Designing a minibinder against flavohemoprotein

The target is an archaeal flavohemoprotein: MLKPMDEISINGPYGVFTLPDKPSSIGMIALGIGVTPSISMIRYSTKKCNHKILLLHINNDRDSAPYIDELESLVCNNFRLFELFSYSLKDVGEWIKDMSREEMVEYWYVSGDPVNVRATRQILLNSGVKSSCIKTEEFTGY

The starting binder: QFNITIRITESIETEEQLKKFKEQALDFIDKKAEELGEPQELFSIYSKLYIIIFKLKKKIKKQ

Backbone model:
């Protein structure tokens, strides 16, 4: 455990898993701890009110869902939260289709375990989303 | 490019202490972001903080 006078150093290399420069419509699909870059971007965007974000947050159950209470508190006109408590290719595909009908989603962000990130990316590609509009980040060892 | 160092002022052994630390760390990084005017580069910092908080919470629950 951390004790007084201990220090935590956080290094931020340049990354591509960040908000677009211009106000955009964004679909995010985050599995488990893969939600950490999502909540970072959502928290910033809701303060600036400059992006529209849809998040599908996928976990085994509510009790294991990282940051679910904080995400719920961030819901506003520019951020909609959806919870799915099991990974299903059918359910993810249906959500992507429904959101694409409701919004002109410009960019898709997918983050979580490698297997489900890769499966979800394939669903997006099969739905006609251009590879250049899909960003992914894989998390291991959590 | 960025390195942010956060010094621990209290033990982080309970969920209440962790919540206090999280709030203080987020506030500190928010202030640095305003000073630097470069929020895009700081997204990785925030994301890493959320990972650190998650790991600490798991350790606390295992005690």
């Amino acid at each position: 455990m951390l004790k007084p006078m201990d220090e935590i150093s956080i290094n931020g290399p340049y990354g591509v898993f960040t908000l677009p420069d211009k106000p955009s419509s964004i679909g995010m699909i985050a599995l488990g701890i893969g939600v950490t870059p999502s909540i970072s971007m959502i928290r910033y965007s809701t303060k600036k009110c400059n992006h529209k974000i849809l998040l599908l947050h996928i976990n085994n159950d509510r009790d294991s869902a990282p940051y679910i209470d904080e995400l719920e508190s961030l819901v506003c006109n520019n951020f909609r939260l959806f919870e799915l408590f099991s990974y299903s290719l059918k359910d993810v595909g249906e959500w992507i289709k429904d959101m694409s009908r409701e919004e002109m989603v410009e960019y898709w962000y997918v983050s979580g375990d490698p297997v489900n990130v890769r499966a979800t990316r394939q669903i997006l590609l099969n739905s006609g989303v251009k590879s250049s509009c899909i960003k992914t980040e894989e998390f291991t060892g959590y | 490019q960025f390195n942010i160092t956060i010094r621990i002022t209290e033990s982080i052994e309970t969920e209440e202490q962790l919540k206090k630390f999280k709030e203080q760390a987020l506030d500190f990084i928010d202030k640095k972001a305003e000073e630097l005017g470069e929020p895009q580069e700081l997204f990785s910092i925030y994301s890493k903080l959320y990972i650190i908080i998650f790991k600490l919470k798991k350790k606390i629950k295992k005690q």

All structures and outcomes here are computed predictions, and experiments might show otherwise.

Binder Ile8 lies along target residues Leu2 to Asp6, while binder Gln40, Phe43 and Ser47 hydrogen-bond to target Leu19, Ser40 and Thr36, respectively. Does I8V+Q40L+F43L+S47G strengthen the binder's hold?

Prediction: No, modelled binding gets far weaker. No reliable complex emerges, so the cause is unclear, though Leu and Gly cannot make side-chain hydrogen bonds. The starting design remains the running best.

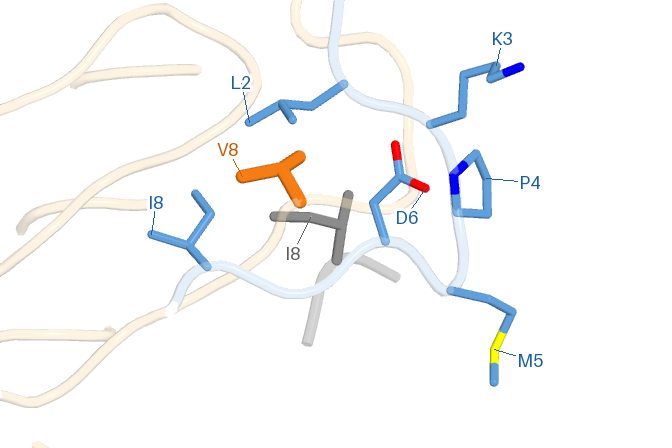
I8V overlaid on the earlier pose (old side chain gray, new orange), with target Leu2 to Asp6 and Ile8 in blue. These views use one predicted model apiece and draw its polar contacts as dashes; the text follows the consensus of the predictions, so the two can differ.

Binder Ser11 grazes target Leu2 to Pro4, and binder Phe54 rests on target Ile33 and Pro66. Does S11E+F54M raise, lower or preserve binding?

Prediction: It sharply lowers computed binding, again without a dependable pose. Flexible Met may replace a flat ring poorly, but the new charge could also matter.

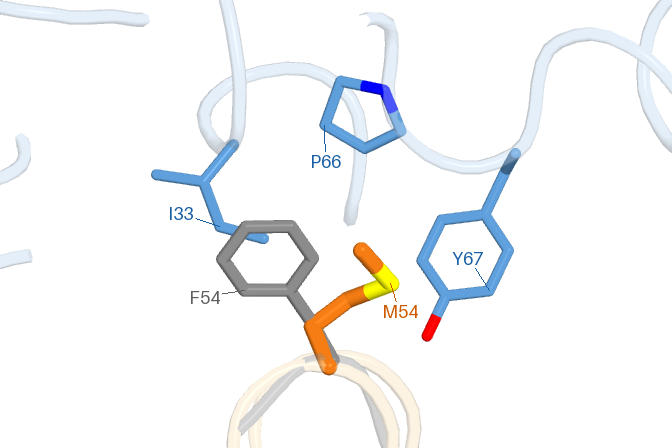
F54M overlaid on the earlier pose, with target Ile33, Pro66 and Tyr67.

Binder Gln1 shares a backbone hydrogen bond with target Gly12, and binder Leu26 leans on target Arg43. Does Q1Y+L26I retain less affinity than the running best?

Prediction: Yes, it is expected to retain less. The new Tyr touches target Pro13 and Tyr14 without that bond, and the Ile hardly reaches Arg43. The added packing apparently fails to cover the losses.

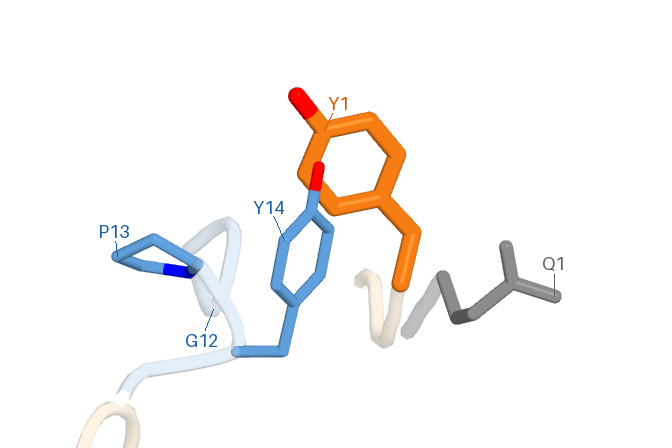
Q1Y beside target Gly12, Pro13 and Tyr14.

Binder Leu26 meets target Arg43, and binder Gln40 hydrogen-bonds to the backbone of target Leu19. How does L26Q+Q40D fare against the running best?

Prediction: It fares worse. The new Gln only brushes target Arg43 and Glu70, while the Asp touches target Thr18 and loses the Leu19 bond, perhaps because it is shorter and lacks an amide donor.

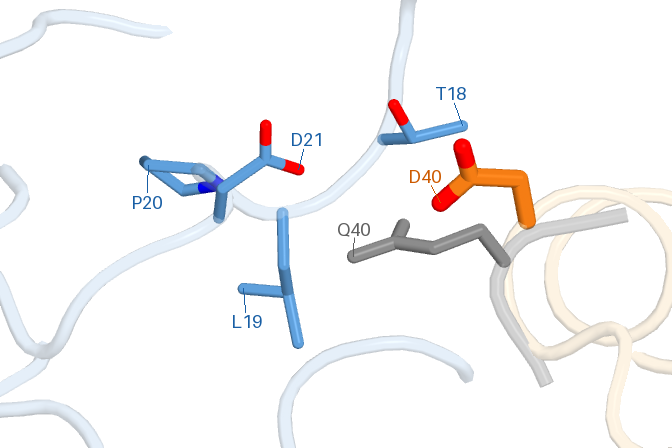
Q40D beside target Thr18 to Asp21.

Binder Ile8 contacts target Leu2 to Asp6 and the target's own Ile8, and binder Phe54 covers target Ile33 and Pro66. Is the effect of I8V+F54W on affinity positive, negative or null?

Prediction: Positive in the model, making this the running best. Val keeps the backbone bonds but releases target Pro4 and Ile8, while Trp adds packing against target Ser64 and Tyr67. The broader ring plausibly helps, though neither change is tested alone.

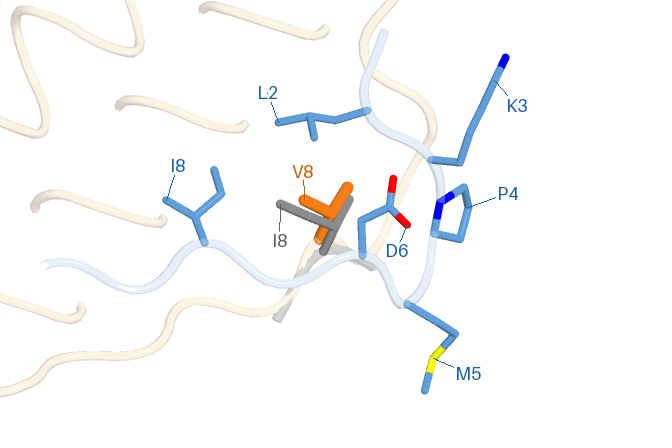
I8V among target Leu2 to Asp6 and Ile8.

Binder Val8 lies against target Leu2, Lys3 and Asp6, binder Ile53 and Trp54 touch target Tyr67, and binder Gln17 has no lasting contact. Does V8I+Q17N+I53L+W54F strengthen the hold?

Prediction: No, computed binding gets weaker. Ile regains its earlier contacts, but Phe misses target Ser64 and Leu scarcely meets Tyr67. Undoing the previous step probably contributes.

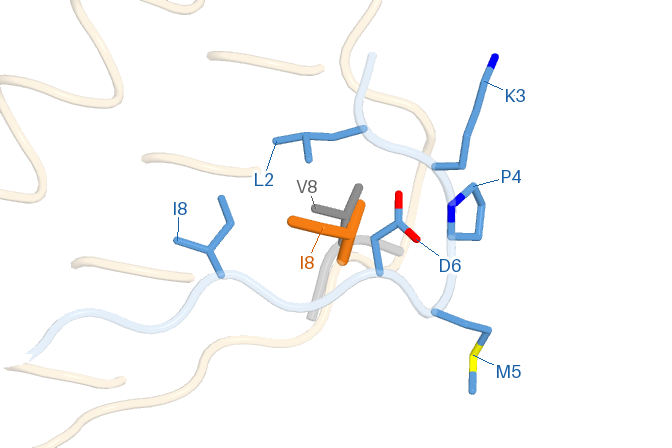
V8I among target Leu2 to Asp6 and Ile8.

Binder Ser47 hydrogen-bonds to target Thr36 and touches Pro37, while binder Leu49 rests on target Ile10. Does S47G+L49F raise, lower or preserve binding?

Prediction: It greatly lowers expected binding. Gly bonds to Thr36 only through its backbone, Phe still meets Ile10, and binder Asp30 loses its salt bridge to target Lys47. Removing the hydroxyl and loosening the helix may be responsible, as may the bulk of Phe.

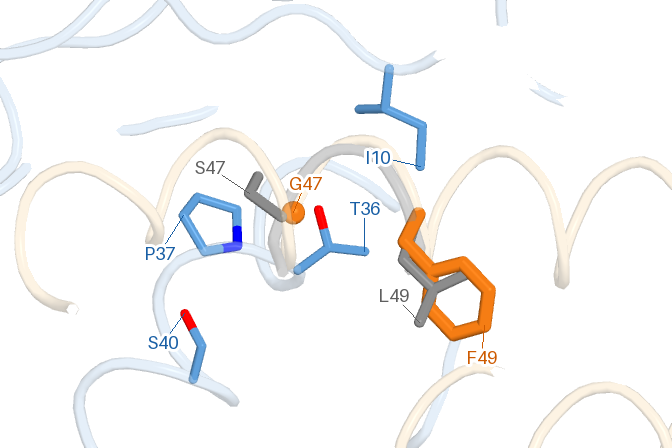
S47G+L49F with target Ile10, Thr36, Pro37 and Ser40.

Binder Ile4 pairs backbones with target Ile10, and binder Thr9 skims target Pro4. Does I4F+T9W retain less affinity than the running best?

Prediction: No, modelled affinity is about the same, and the changes are not kept. Phe preserves the pairing and Trp reaches target Met5, possibly offsetting losses such as the bond from binder Thr5 to target Ser9.

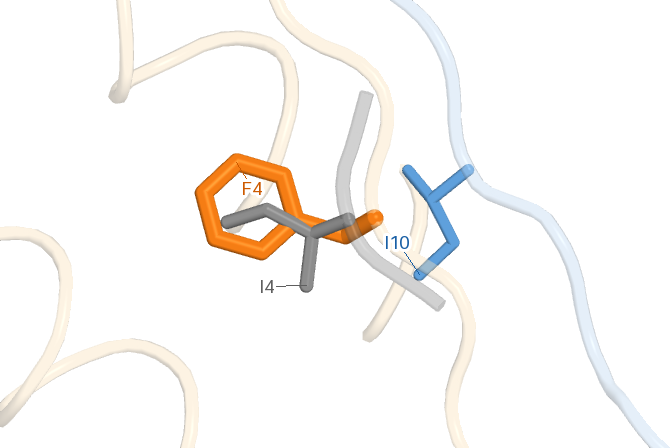
I4F beside target Ile10.

Binder Gln1 now only grazes target Gly12 and Pro13. Binder Val8 and Leu49 touch target Leu2 and Ile10, respectively, and binder Ile51 meets target Thr36, Phe139 and Tyr142. How does Q1G+V8I+L49F+I51L fare?

Prediction: It fares worse than the running best. The first three positions keep or extend their contacts, but binder Leu51 trades its three partners for target Ile33, suggesting that side-chain branching matters there.

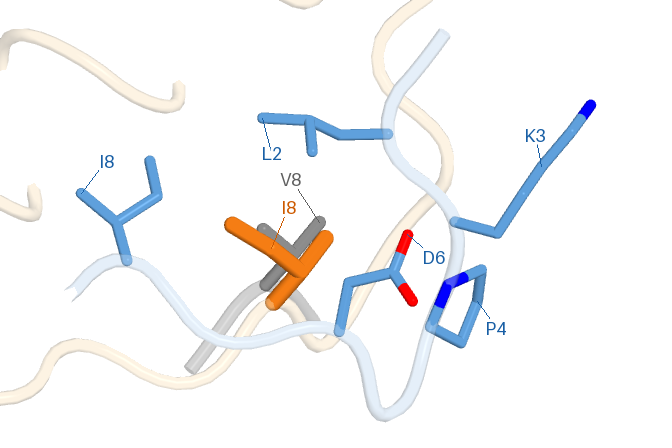
V8I with target Leu2, Lys3, Pro4, Asp6 and Ile8.

Binder Ile52 sits against target Ile8 and Ile10, and binder Lys55 against target Tyr142. Is the effect of I52E+K55L on affinity positive, negative or null?

Prediction: Roughly null as computed, so the running best stands. Both positions largely let go, while binder Ser44 and Lys48 pick up target Tyr14, which may compensate.

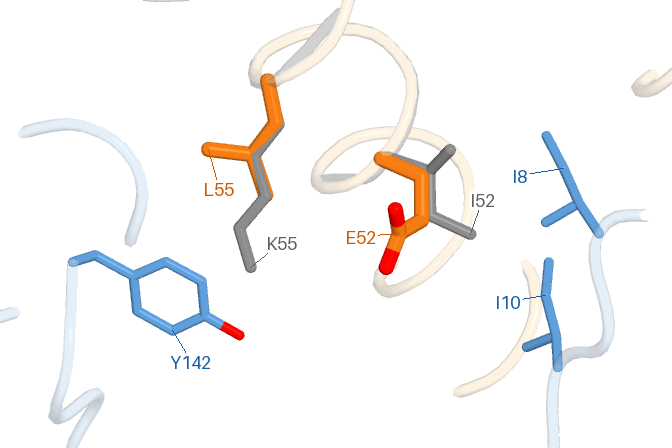
I52E+K55L with target Ile8, Ile10 and Tyr142.

Binder Ile4 and Ile6 form backbone hydrogen bonds with target Ile10 and Ile8. Does I4S+I6H strengthen the hold?

Prediction: No, modelled binding weakens. Both pairings survive, although binder Leu26 loses target Arg43 and binder Asp30 loses target Lys47. Ser and His may support the strand less well than branched, hydrophobic Ile.

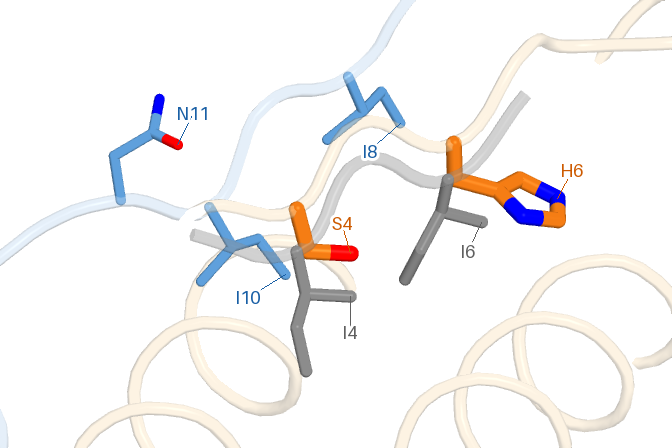
I4S+I6H with target Ile8, Ile10 and Asn11.

Binder Ile4 pairs with target Ile10, and binder Leu42 has no stable target contact. Binder Phe43 spans target Thr18, Leu19, Ser40, Met41 and Tyr44, and binder Tyr46 also touches Ser40. Does I4V+L42F+F43L+Y46I raise, lower or preserve binding?

Prediction: It raises expected binding, and all four changes enter the running best. Binder Val4 and Ile46 keep the old contacts, and Phe42 stays off the target. Binder Leu43 retains Met41, Tyr44 and the Ser40 bond, while binder Tyr50 gains target Arg43. Smaller side chains may seat the helix better, but no single change can be credited.

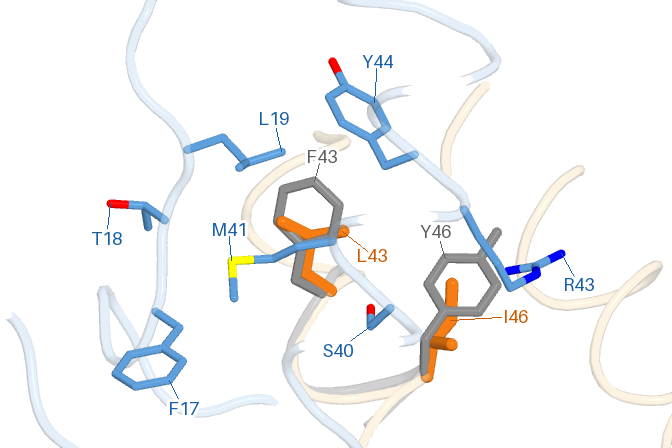
F43L+Y46I with target Thr18, Leu19, Ser40, Met41, Arg43 and Tyr44.

Binder Glu13 and Lys22 form salt bridges with target Lys3 and Glu70, and binder Asp30 with target Arg43 and Lys47. Binder Ile45 touches target Ile10 and Gly12. Does E13R+K22P+D30E+I45L retain less affinity than the running best?

Prediction: Yes, far less in the model. Binder Glu30 and Leu45 preserve their contacts, but Arg13 shifts to target Met1 and the Pro disengages. Two lost salt bridges and a proline within a helix are likely causes.

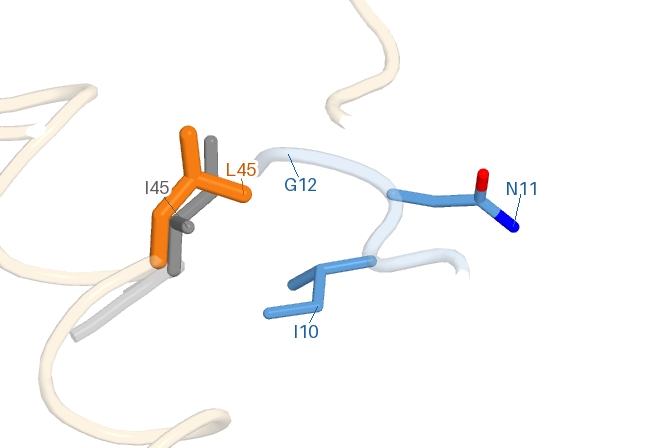
I45L beside target Ile10, Asn11 and Gly12.

Binder Ile6 pairs with target Ile8, and binder Glu13 bridges to target Lys3. Binder Ser47 meets target Thr36 and Pro37, and binder Trp54 covers target Ile33, Pro66 and Tyr67. How does I6N+E13Q+S47H+W54F fare?

Prediction: It fares worse than the running best, and the binder shifts. Asn and Gln detach, and backbone bonds to target Ile10 and Gly12 also vanish. Phe keeps its partners, while His adds target Phe139. A weakened strand or crowding by His could explain the movement.

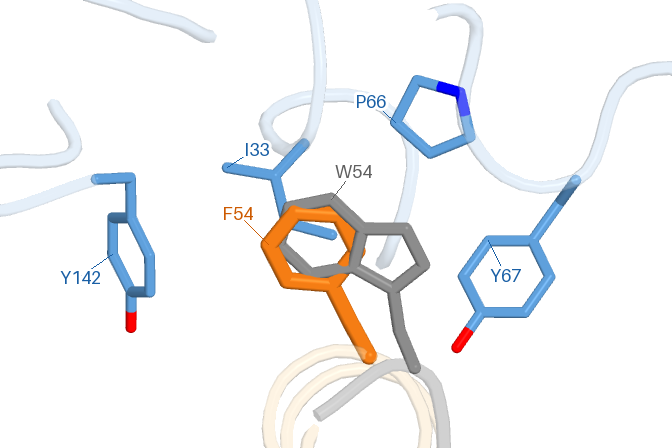
W54F with target Ile33, Pro66, Tyr67 and Tyr142.

Binder Phe2 pairs backbones with target Gly12, and binder Glu41 touches target Tyr14. Is the effect of F2Y+E41D on affinity positive, negative or null?

Prediction: About null as modelled, and neither change is kept. Tyr holds the pairing, Asp meets target Pro13, and binder Ser44 takes up Tyr14, so these conservative changes seem easily absorbed.

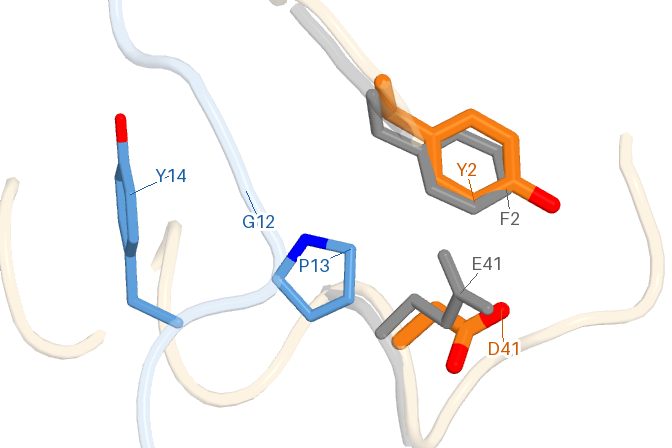
F2Y+E41D with target Gly12, Pro13 and Tyr14.

Binder Val4 and Leu49 both contact target Ile10, while binder Ile46 and Lys55 touch target Ser40 and Tyr142. Does V4E+I46G+L49F+K55L strengthen the hold?

Prediction: No, computed binding gets weaker. Glu and Leu keep the old contacts and Phe adds target Ile8, but Gly hardly reaches Ser40, and binder Lys48 loses target Ile10 and Asn11. Gly may loosen the helix, and Glu may suit the strand poorly.

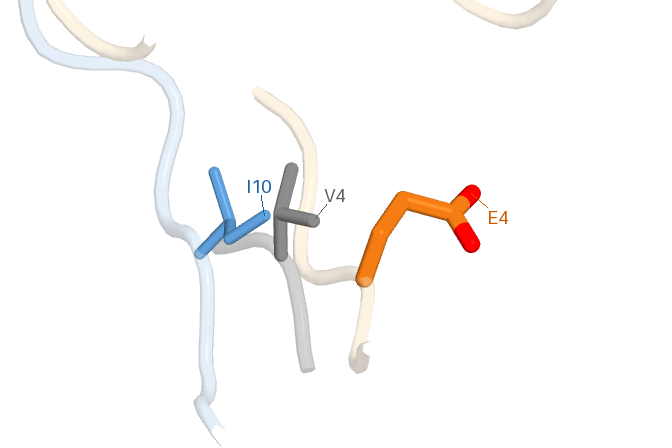
V4E beside target Ile10.

The best design overall carries I4V+I8V+L42F+F43L+Y46I+F54W: QFNVTIRVTESIETEEQLKKFKEQALDFIDKKAEELGEPQEFLSIISKLYIIIWKLKKKIKKQ

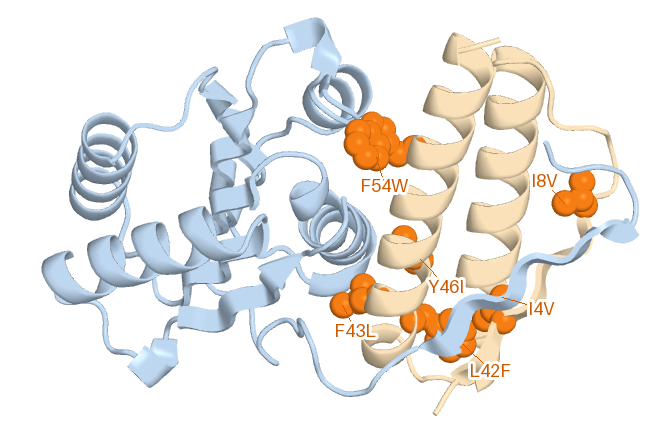
The final complex, with the target pale blue, the binder pale orange and side chains that differ from the start as orange spheres.

The predictions favor a binder strand, positions 2 to 8, paired with the target backbone from Met5 to Gly12, with hydrophobic residues at binder positions 4, 6 and 8. On the binder's second helix, they favor Leu43 and Ile46 near target Ser40, a small hydroxyl-bearing Ser47 at target Thr36, Ile51 against target Phe139 and Tyr142, and a broad Trp54 over target Ile33, Pro66 and Tyr67. Binder Tyr50, never varied, bonds to target Tyr67 and Glu70, while binder Glu13, Lys22 and Asp30 supply complementary charges.

Binder changes to avoid are Gly or Pro within helices, polar residues at 4 and 6, charge reversal at 13, and Phe at 49. Because every step combines changes, each preference remains an inference.